The starting design was a helical minibinder of 64 residues, modelled against an MPN domain-containing protein from Clostridia.

Target sequence: MEAYLQQEKIMNMLRQPIPGKRVDLIRLQVVRESTGLYGISRFTEPQEAADMVRPMISAADRELFLVMSVNTRMEPMAVEIVSVGTLNACLVEMREVFKHAILNNAAGIVCFHNHPSGDAEPSREDRLMTEKLEAAGELLGIPLVDHIIVTEEQYYSFKEQKSGSRDELEEGGHRIYDNRL

Starting design: MEELRRQANYLIRIAENGEAEPQLILELLQMMDDLAKELYAKTGNEEIKRWIDRIDEKIREYQQ

The predicted pose of the binder on its target:
């Protein structure tokens, strides 16, 4: 796999301003298995996943929805923005999420989005979207490992059904992603 | 390509068993159809064309 690989390209996309006309454009790409993202070879708890993504999306002035493909060892392989906010945050289409997953040979996915308000508490629409993601993942055999709402100071994990702060490093009992996929 | 084949076959099998919400199954089948057509356009691989035919057939059955 080449050094200027899809990981760097994806990260550069996340750092660039999103053009208004390209908000609905989803890049589809066949991506080979990778060794990691931001130097983390795998993660075992929601805080680690939230911390990885927070620099990318938490300061955005609108909702961004990201899908991250992971392999059977819970190592990130790819990440893609699949939706940019509208008045209706439920415009995340299952086909766009799972196209990413299939093209990246995902064993599972982790989804993220931010709340520009800074409040990580899920809305009713967030809960309904999560249920649909779980159902679609089960049908495709690519389970939704977690859905994490990320803000500057907080996160909410649907798998844990609770919030956490970005600075809590003392909680050693959060290894809920320890399963092989 | 191999992963697309596995996922398409799995989804078709689930659709045949009738154990999931019909509208969600249709949405996912349409996704697989789009992906297969894109891959066929890029590669010209005739095995992919056979996948497309099977997916299209299942979509038609599901829309009845």
């Amino acid at each position: 796999m080449e050094a200027y690989l899809q990981q760097e390209k994806i990260m550069n996309m996340l750092r660039q301003p999103i053009p208004g006309k390209r908000v609905d454009l989803i890049r589809l790409q066949v991506v080979r298995e990778s060794t990691g993202l931001y130097g983390i070879s795998r993660f075992t708890e929601p805080q680690e996943a939230a911390d990885m993504v927070r620099p990318m999306i938490s300061a955005a002035d609108r909702e961004l929805f990201l899908v991250m493909s992971v392999n059977t060892r819970m190592e990130p392989m790819a990440v893609e923005i699949v939706s940019v906010g509208t008045l209706n945050a439920c415009l995340v289409e299952m086909r766009e999420v799972f196209k990413h997953a299939i093209l990246n040979n995902a064993a599972g996915i982790v989804c993220f989005h931010n709340h520009p308000s800074g409040d990580a508490e899920p809305s009713r629409e967030d809960r309904l979207m999560t249920e649909k993601l779980e159902a679609a993942g089960e049908l495709l055999g690519i389970p939704l490992v977690d859905h994490i709402i990320v803000t500057e100071e907080q996160y909410y994990s649907f798998k844990e059904q609770k919030s956490g702060s970005r600075d809590e490093l003392e909680e050693g009992g959060h290894r809920i992603y320890d399963n092989r996929l | 390509m191999e992963e697309l084949r596995r996922q398409a076959n799995y989804l078709i099998r689930i659709a045949e068993n009738g154990e999931a919400e019909p509208q969600l199954i249709l949405e996912l089948l349409q996704m697989m159809d789009d992906l297969a057509k894109e891959l066929y356009a890029k590669t010209g691989n005739e095995e992919i064309k056979r996948w497309i035919d099977r997916i299209d057939e299942k979509i038609r059955e599901y829309q009845q």

The binder's second helix supplied most of the interface. Its Leu24, Leu28, Met31 and Leu35 covered a largely nonpolar target surface that included Phe98, Ile102, Leu103, Ala136, Leu139 and Leu140, while its Glu27 and Asp34 formed salt bridges with target Lys132 and Arg95, respectively. The first helix added contacts through Gln7, Tyr10 and Leu11.

All structures and binding effects described here were computed, not measured. Each mutant was built on, and compared with, the best design so far, termed the reference.

## Glu3Arg

Glu3, in the binder's first helix, only grazed target Asn105. With Glu3Arg, the modelled complex seemed more tightly bound, and the mutant became the reference. Arg3 hydrogen-bonded to target Asn105 and the Ala106 backbone and rested against Ile142. Its long side chain, rich in hydrogen-bond donors, probably suited this loop better than a carboxylate did.

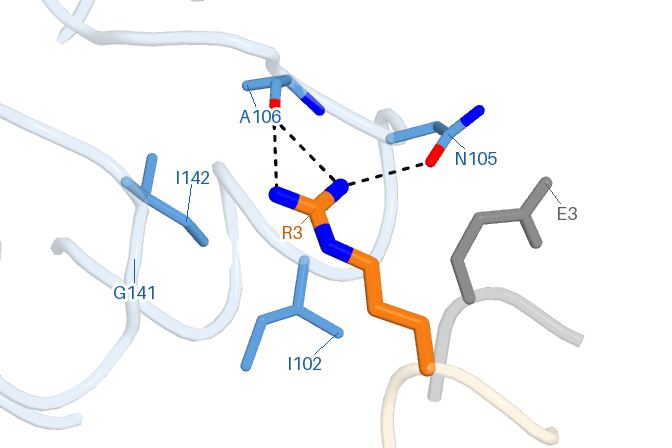
Glu3Arg near target Asn105, Ala106 and Ile142, with the old side chain in gray, the new one in orange and target residues in blue. Dashes in these pictures mark polar contacts in a single prediction; the text goes by what most predictions agree on, which may be fewer bonds.

## Met31Ala+Leu35Ala

Binder Met31 lay against target Arg95, Phe98, Lys99, Ile102 and Leu140, and binder Leu35 against Lys99, Ile102 and Leu103. The predicted effect of Met31Ala+Leu35Ala was strongly favorable, and both mutations were carried forward. Ala31 still met Arg95, Phe98 and Lys99, and Ala35 still met Ile102 and Leu103. Binder Leu28 gained contact with target Phe98, although the first helix lost contacts with Ile142 and Leu139. Smaller side chains may have let the second helix settle closer, but neither mutation was tested alone.

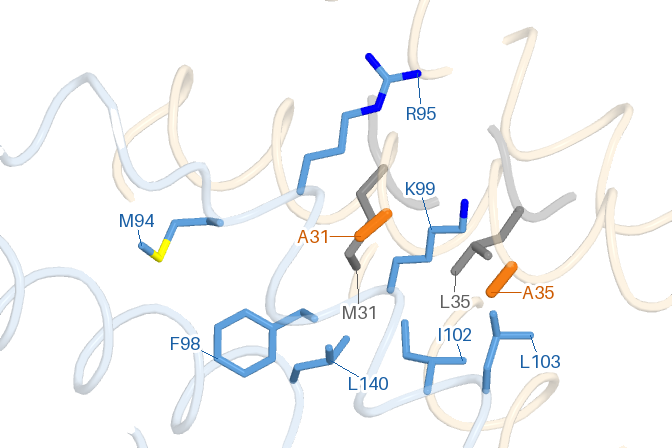
Met31Ala+Leu35Ala opposite target Arg95, Phe98, Lys99, Ile102 and Leu103.

## Leu24Phe

Binder Leu24 sat among target Lys132, Ala135, Ala136 and Leu139. Should Leu24Phe be made, the prediction ran, recognition of the target would deteriorate sharply, so the reference stood. The mutant could not be placed reliably on the target. The aromatic ring was perhaps too bulky for this shallow site.

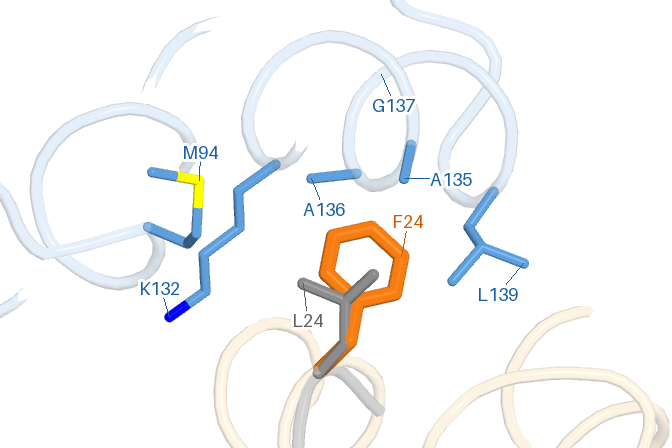
Leu24Phe, laid onto the reference pose, near target Lys132, Ala135, Ala136 and Leu139.

## Lys58Leu

Lys58, in the binder's third helix, made no lasting contact with the target. Versus the reference, Lys58Leu was predicted to bind better, and it was retained. Leu58 likewise stayed out of the interface. Elsewhere, binder Arg3, Gln7 and Leu11 gained contacts with target Ala107, Ile142 and Leu140, respectively, while Arg3 lost its hydrogen bonds to the target backbone. These shifts did not clearly explain the gain, which may have arisen indirectly through the binder's fold.

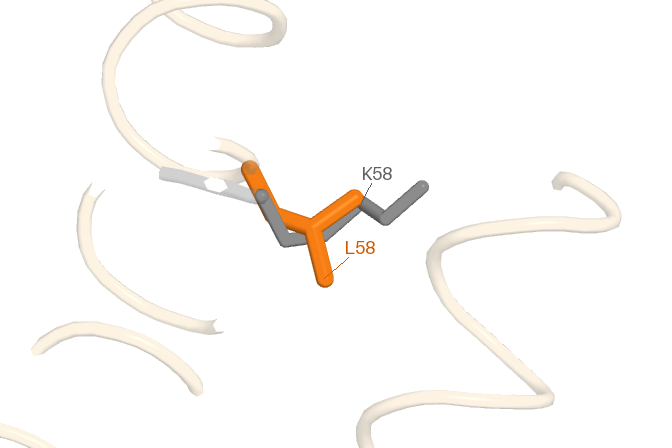
Lys58Leu, with the old binder laid onto the new pose and no target residue near enough to draw.

## Gln30Glu

Binder Gln30 leaned on target Arg95. As long as Gln30Glu was included, the binder was expected to track the reference closely, and the mutation was not kept. Glu30 preserved the contact and added a salt bridge to Arg95. That bridge may have been worth little because binder Asp34 already paired with the same arginine.

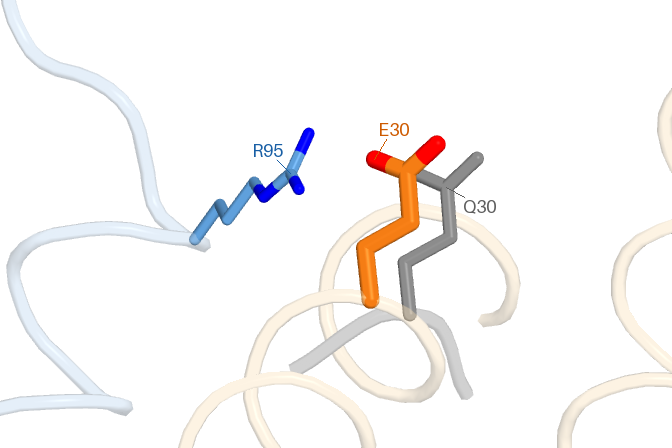
Gln30Glu beside target Arg95.

## Leu11Ile

Leu11, in the binder's first helix, contacted target Leu140. With Leu11Ile, the modelled complex seemed far more loosely bound, and leucine was kept. Ile11 scarcely reached Leu140. Branching nearer the backbone probably spoiled the fit, although one weakened contact did not fully explain so large a loss.

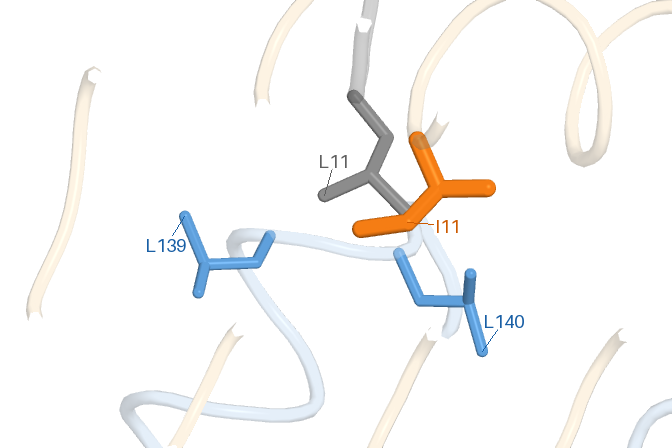
Leu11Ile near target Leu139 and Leu140.

## Leu28Phe

Binder Leu28 nestled among target Phe98, Ala136, Leu139 and Leu140. The computed effect of Leu28Phe on binding was strongly unfavorable, and it was discarded. No dependable bound arrangement emerged, suggesting that the center of the nonpolar patch lacked room for a ring.

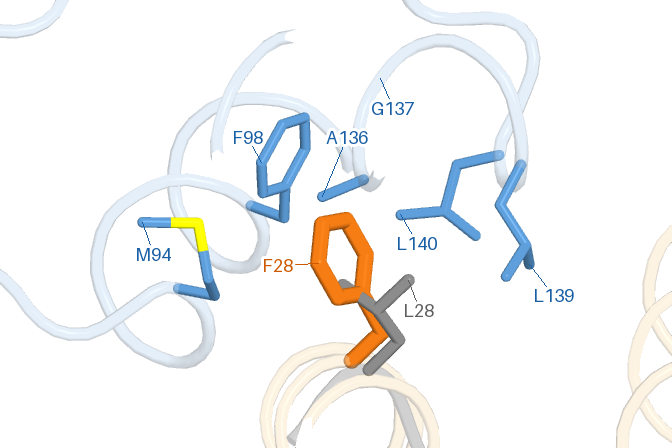
Leu28Phe, laid onto the reference pose, among target Phe98, Ala136, Leu139 and Leu140.

## Leu24Ile

In the current reference, binder Leu24 touched target Lys132, Ala135 and Ala136. Were Leu24Ile made, recognition was predicted to deteriorate greatly, so it was not adopted. The mutant's position on the target was uncertain. Since isoleucine matches leucine in size, side-chain shape appeared to matter here as well as bulk.

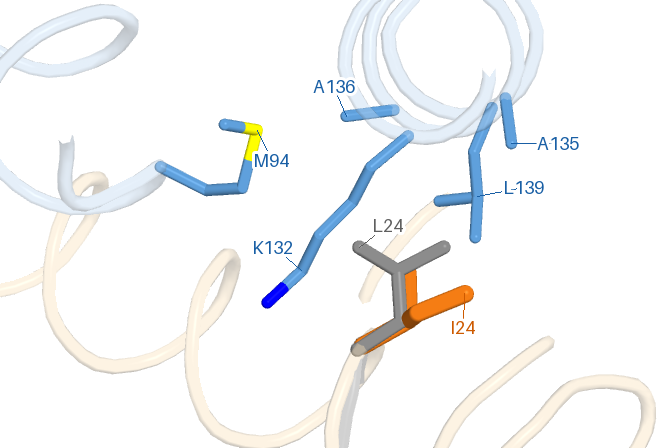
Leu24Ile, laid onto the reference pose, near target Lys132, Ala135 and Ala136.

## Leu24Ala+Glu38Gln

Near one end of the binder's second helix, Leu24 met target Lys132, Ala135 and Ala136; near the other, Glu38 formed a salt bridge with target Lys99 and touched Leu103. Versus the reference, Leu24Ala+Glu38Gln was predicted to bind far worse, and neither mutation was kept. The models gave no trustworthy placement. Lost packing at position 24 would fit that site's earlier sensitivity, but removing the charge at position 38 could also have contributed.

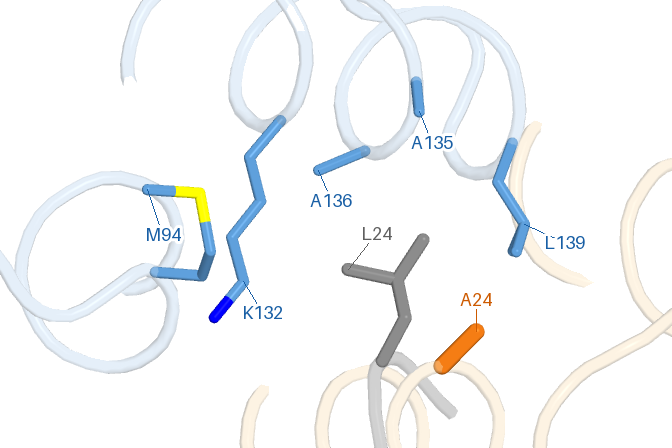
Leu24Ala, laid onto the reference pose, near target Lys132, Ala135 and Ala136.

## Glu27Asp+Leu28Asp

Binder Glu27 lay against target Met94, hydrogen-bonded to its backbone and paired with Lys132, while binder Leu28 contacted Phe98, Ala136, Leu139 and Leu140. As long as it carried Glu27Asp+Leu28Asp, the binder was expected to underperform the reference by a wide margin, and the pair was dropped. Its binding mode could not be assigned with confidence. The cost of burying a charge at position 28 was a plausible cause.

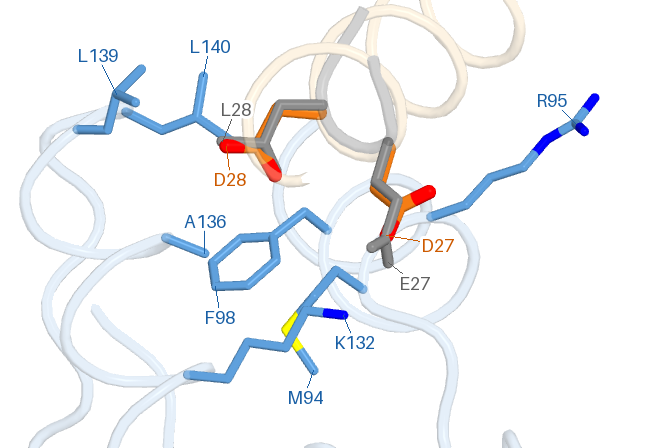
Glu27Asp+Leu28Asp, laid onto the reference pose, near target Met94, Phe98, Lys132 and Leu140.

## Ala31Ser

Binder Ala31 rested on target Arg95 and Phe98. With Ala31Ser, the predicted complex seemed much more loosely bound, so alanine remained. Ser31 had no persistent contact with the target. A hydroxyl was probably costly to bury at this close approach, and serine also favors helices less than alanine does.

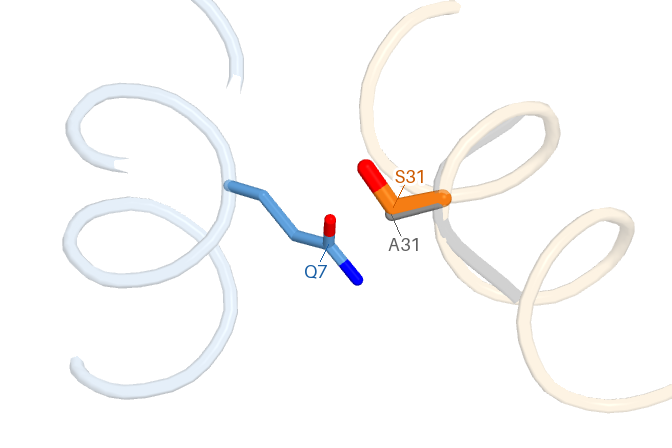
Ala31Ser, with the old binder laid onto the new pose and the target's Gln7 drawn.

## Glu27Asp

Binder Glu27, which engaged target Met94 and Lys132, was next mutated alone. Glu27Asp had essentially no predicted effect on binding, and the reference was unchanged. The shorter Asp27 still touched Met94 but lost the hydrogen bond and salt bridge, and binder Leu11 and Leu24 lost contact with target Leu140 and Lys132, respectively. The polar links thus seemed dispensable, which pointed to Leu28Asp as the main liability in the earlier pair.

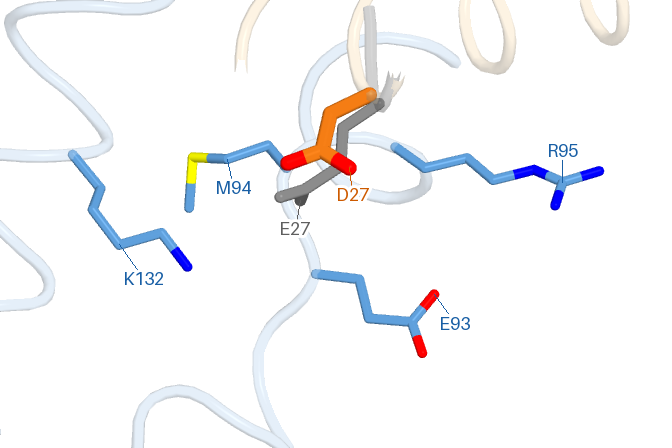
Glu27Asp near target Glu93, Met94, Arg95 and Lys132.

## Leu4Gln

Leu4, in the binder's first helix, only brushed target Ile102. Should Leu4Gln be made, the models indicated, recognition would continue about unaltered, and it was not carried forward. Gln4 hydrogen-bonded to the Ile102 backbone, while binder Leu24 lost contact with target Lys132. The new bond may merely have replaced one to water.

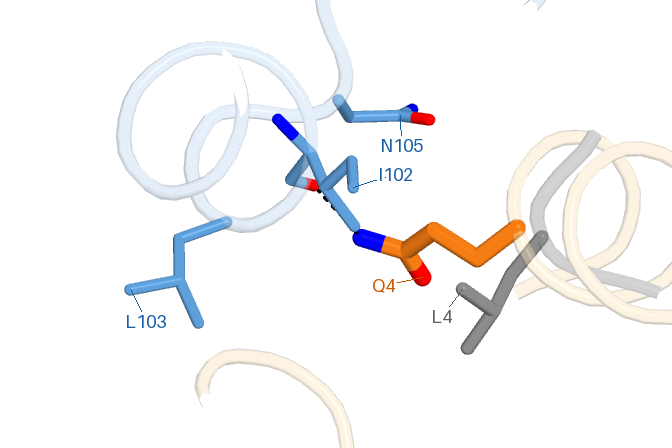
Leu4Gln near target Ile102, Leu103 and Asn105.

## Glu38Tyr

Binder Glu38 paired with target Lys99 and lay against Leu103. Versus the reference, Glu38Tyr was predicted to bind about equally well, and glutamate stayed. Tyr38 kept the Leu103 contact without the salt bridge. Either the bridge contributed little or the ring's packing made up for it.

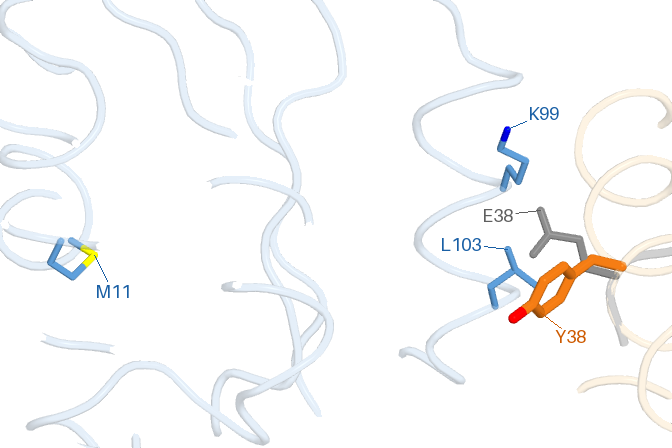
Glu38Tyr near target Met11, Lys99 and Leu103.

## Arg3Leu+Gln30Ile

Binder Arg3 hydrogen-bonded to target Asn105 and lay along Asn105, Ala106 and Ala107, while binder Gln30 contacted Arg95. As long as Arg3Leu+Gln30Ile was included, the binder was expected to fall far short of the reference, and the pair was rejected. Leu3 touched only Asn105, Ile30 hardly reached Arg95, and binder Asp34 lost its salt bridge to that arginine. Lost polar interactions at either site could have been responsible.

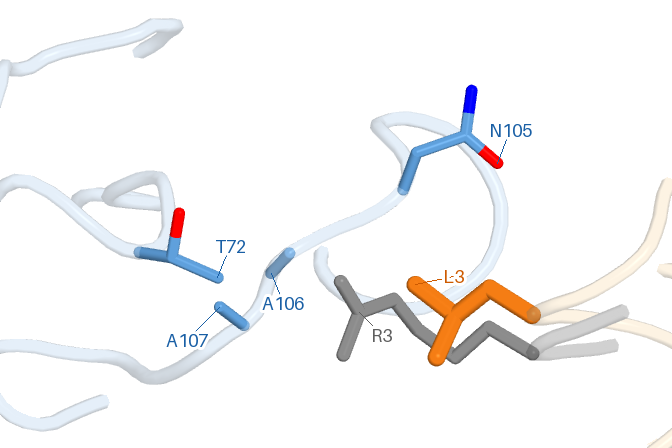
Arg3Leu near target Thr72, Asn105, Ala106 and Ala107.

## What the predictions favored

The best design combined Glu3Arg+Met31Ala+Leu35Ala+Lys58Leu. It was predicted to bind far better than the starting design, and its interface was modelled with confidence.

Final design: MERLRRQANYLIRIAENGEAEPQLILELLQAMDDAAKELYAKTGNEEIKRWIDRIDELIREYQQ

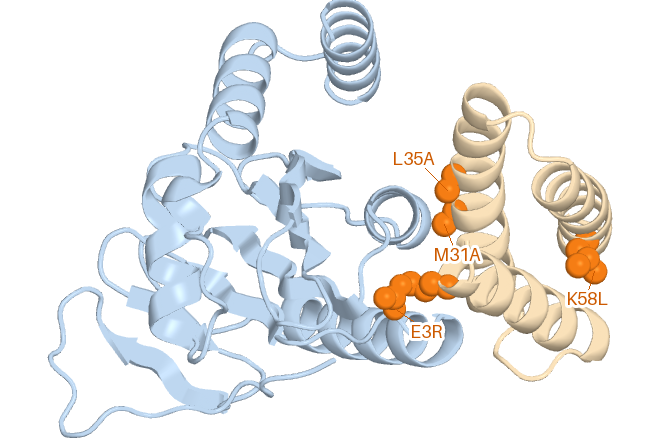
The final complex, with the target in pale blue, the binder in pale orange and side chains that differ from the start as orange spheres.

The predictions favored a closely fitted nonpolar core, with leucines at binder positions 11, 24 and 28 facing the target helix that carries Lys132 through Leu140. Alanines at binder positions 31 and 35, introduced together, suited the neighboring target helix bearing Phe98 and Ile102. Arginine was preferred at binder position 3, beside the target's Asn105 loop, and leucine over lysine at position 58, outside the interface.

Binder positions 4, 27, 30 and 38 each tolerated a substitution, but an extra hydrogen bond or salt bridge at this rim brought no predicted gain. The models argued against aromatic rings at 24 or 28, isoleucine at 11 or 24, and a hydroxyl at 31. On the less direct evidence of double mutants, they also disfavored alanine at 24, a charge at 28, and nonpolar side chains at 3 and 30 together.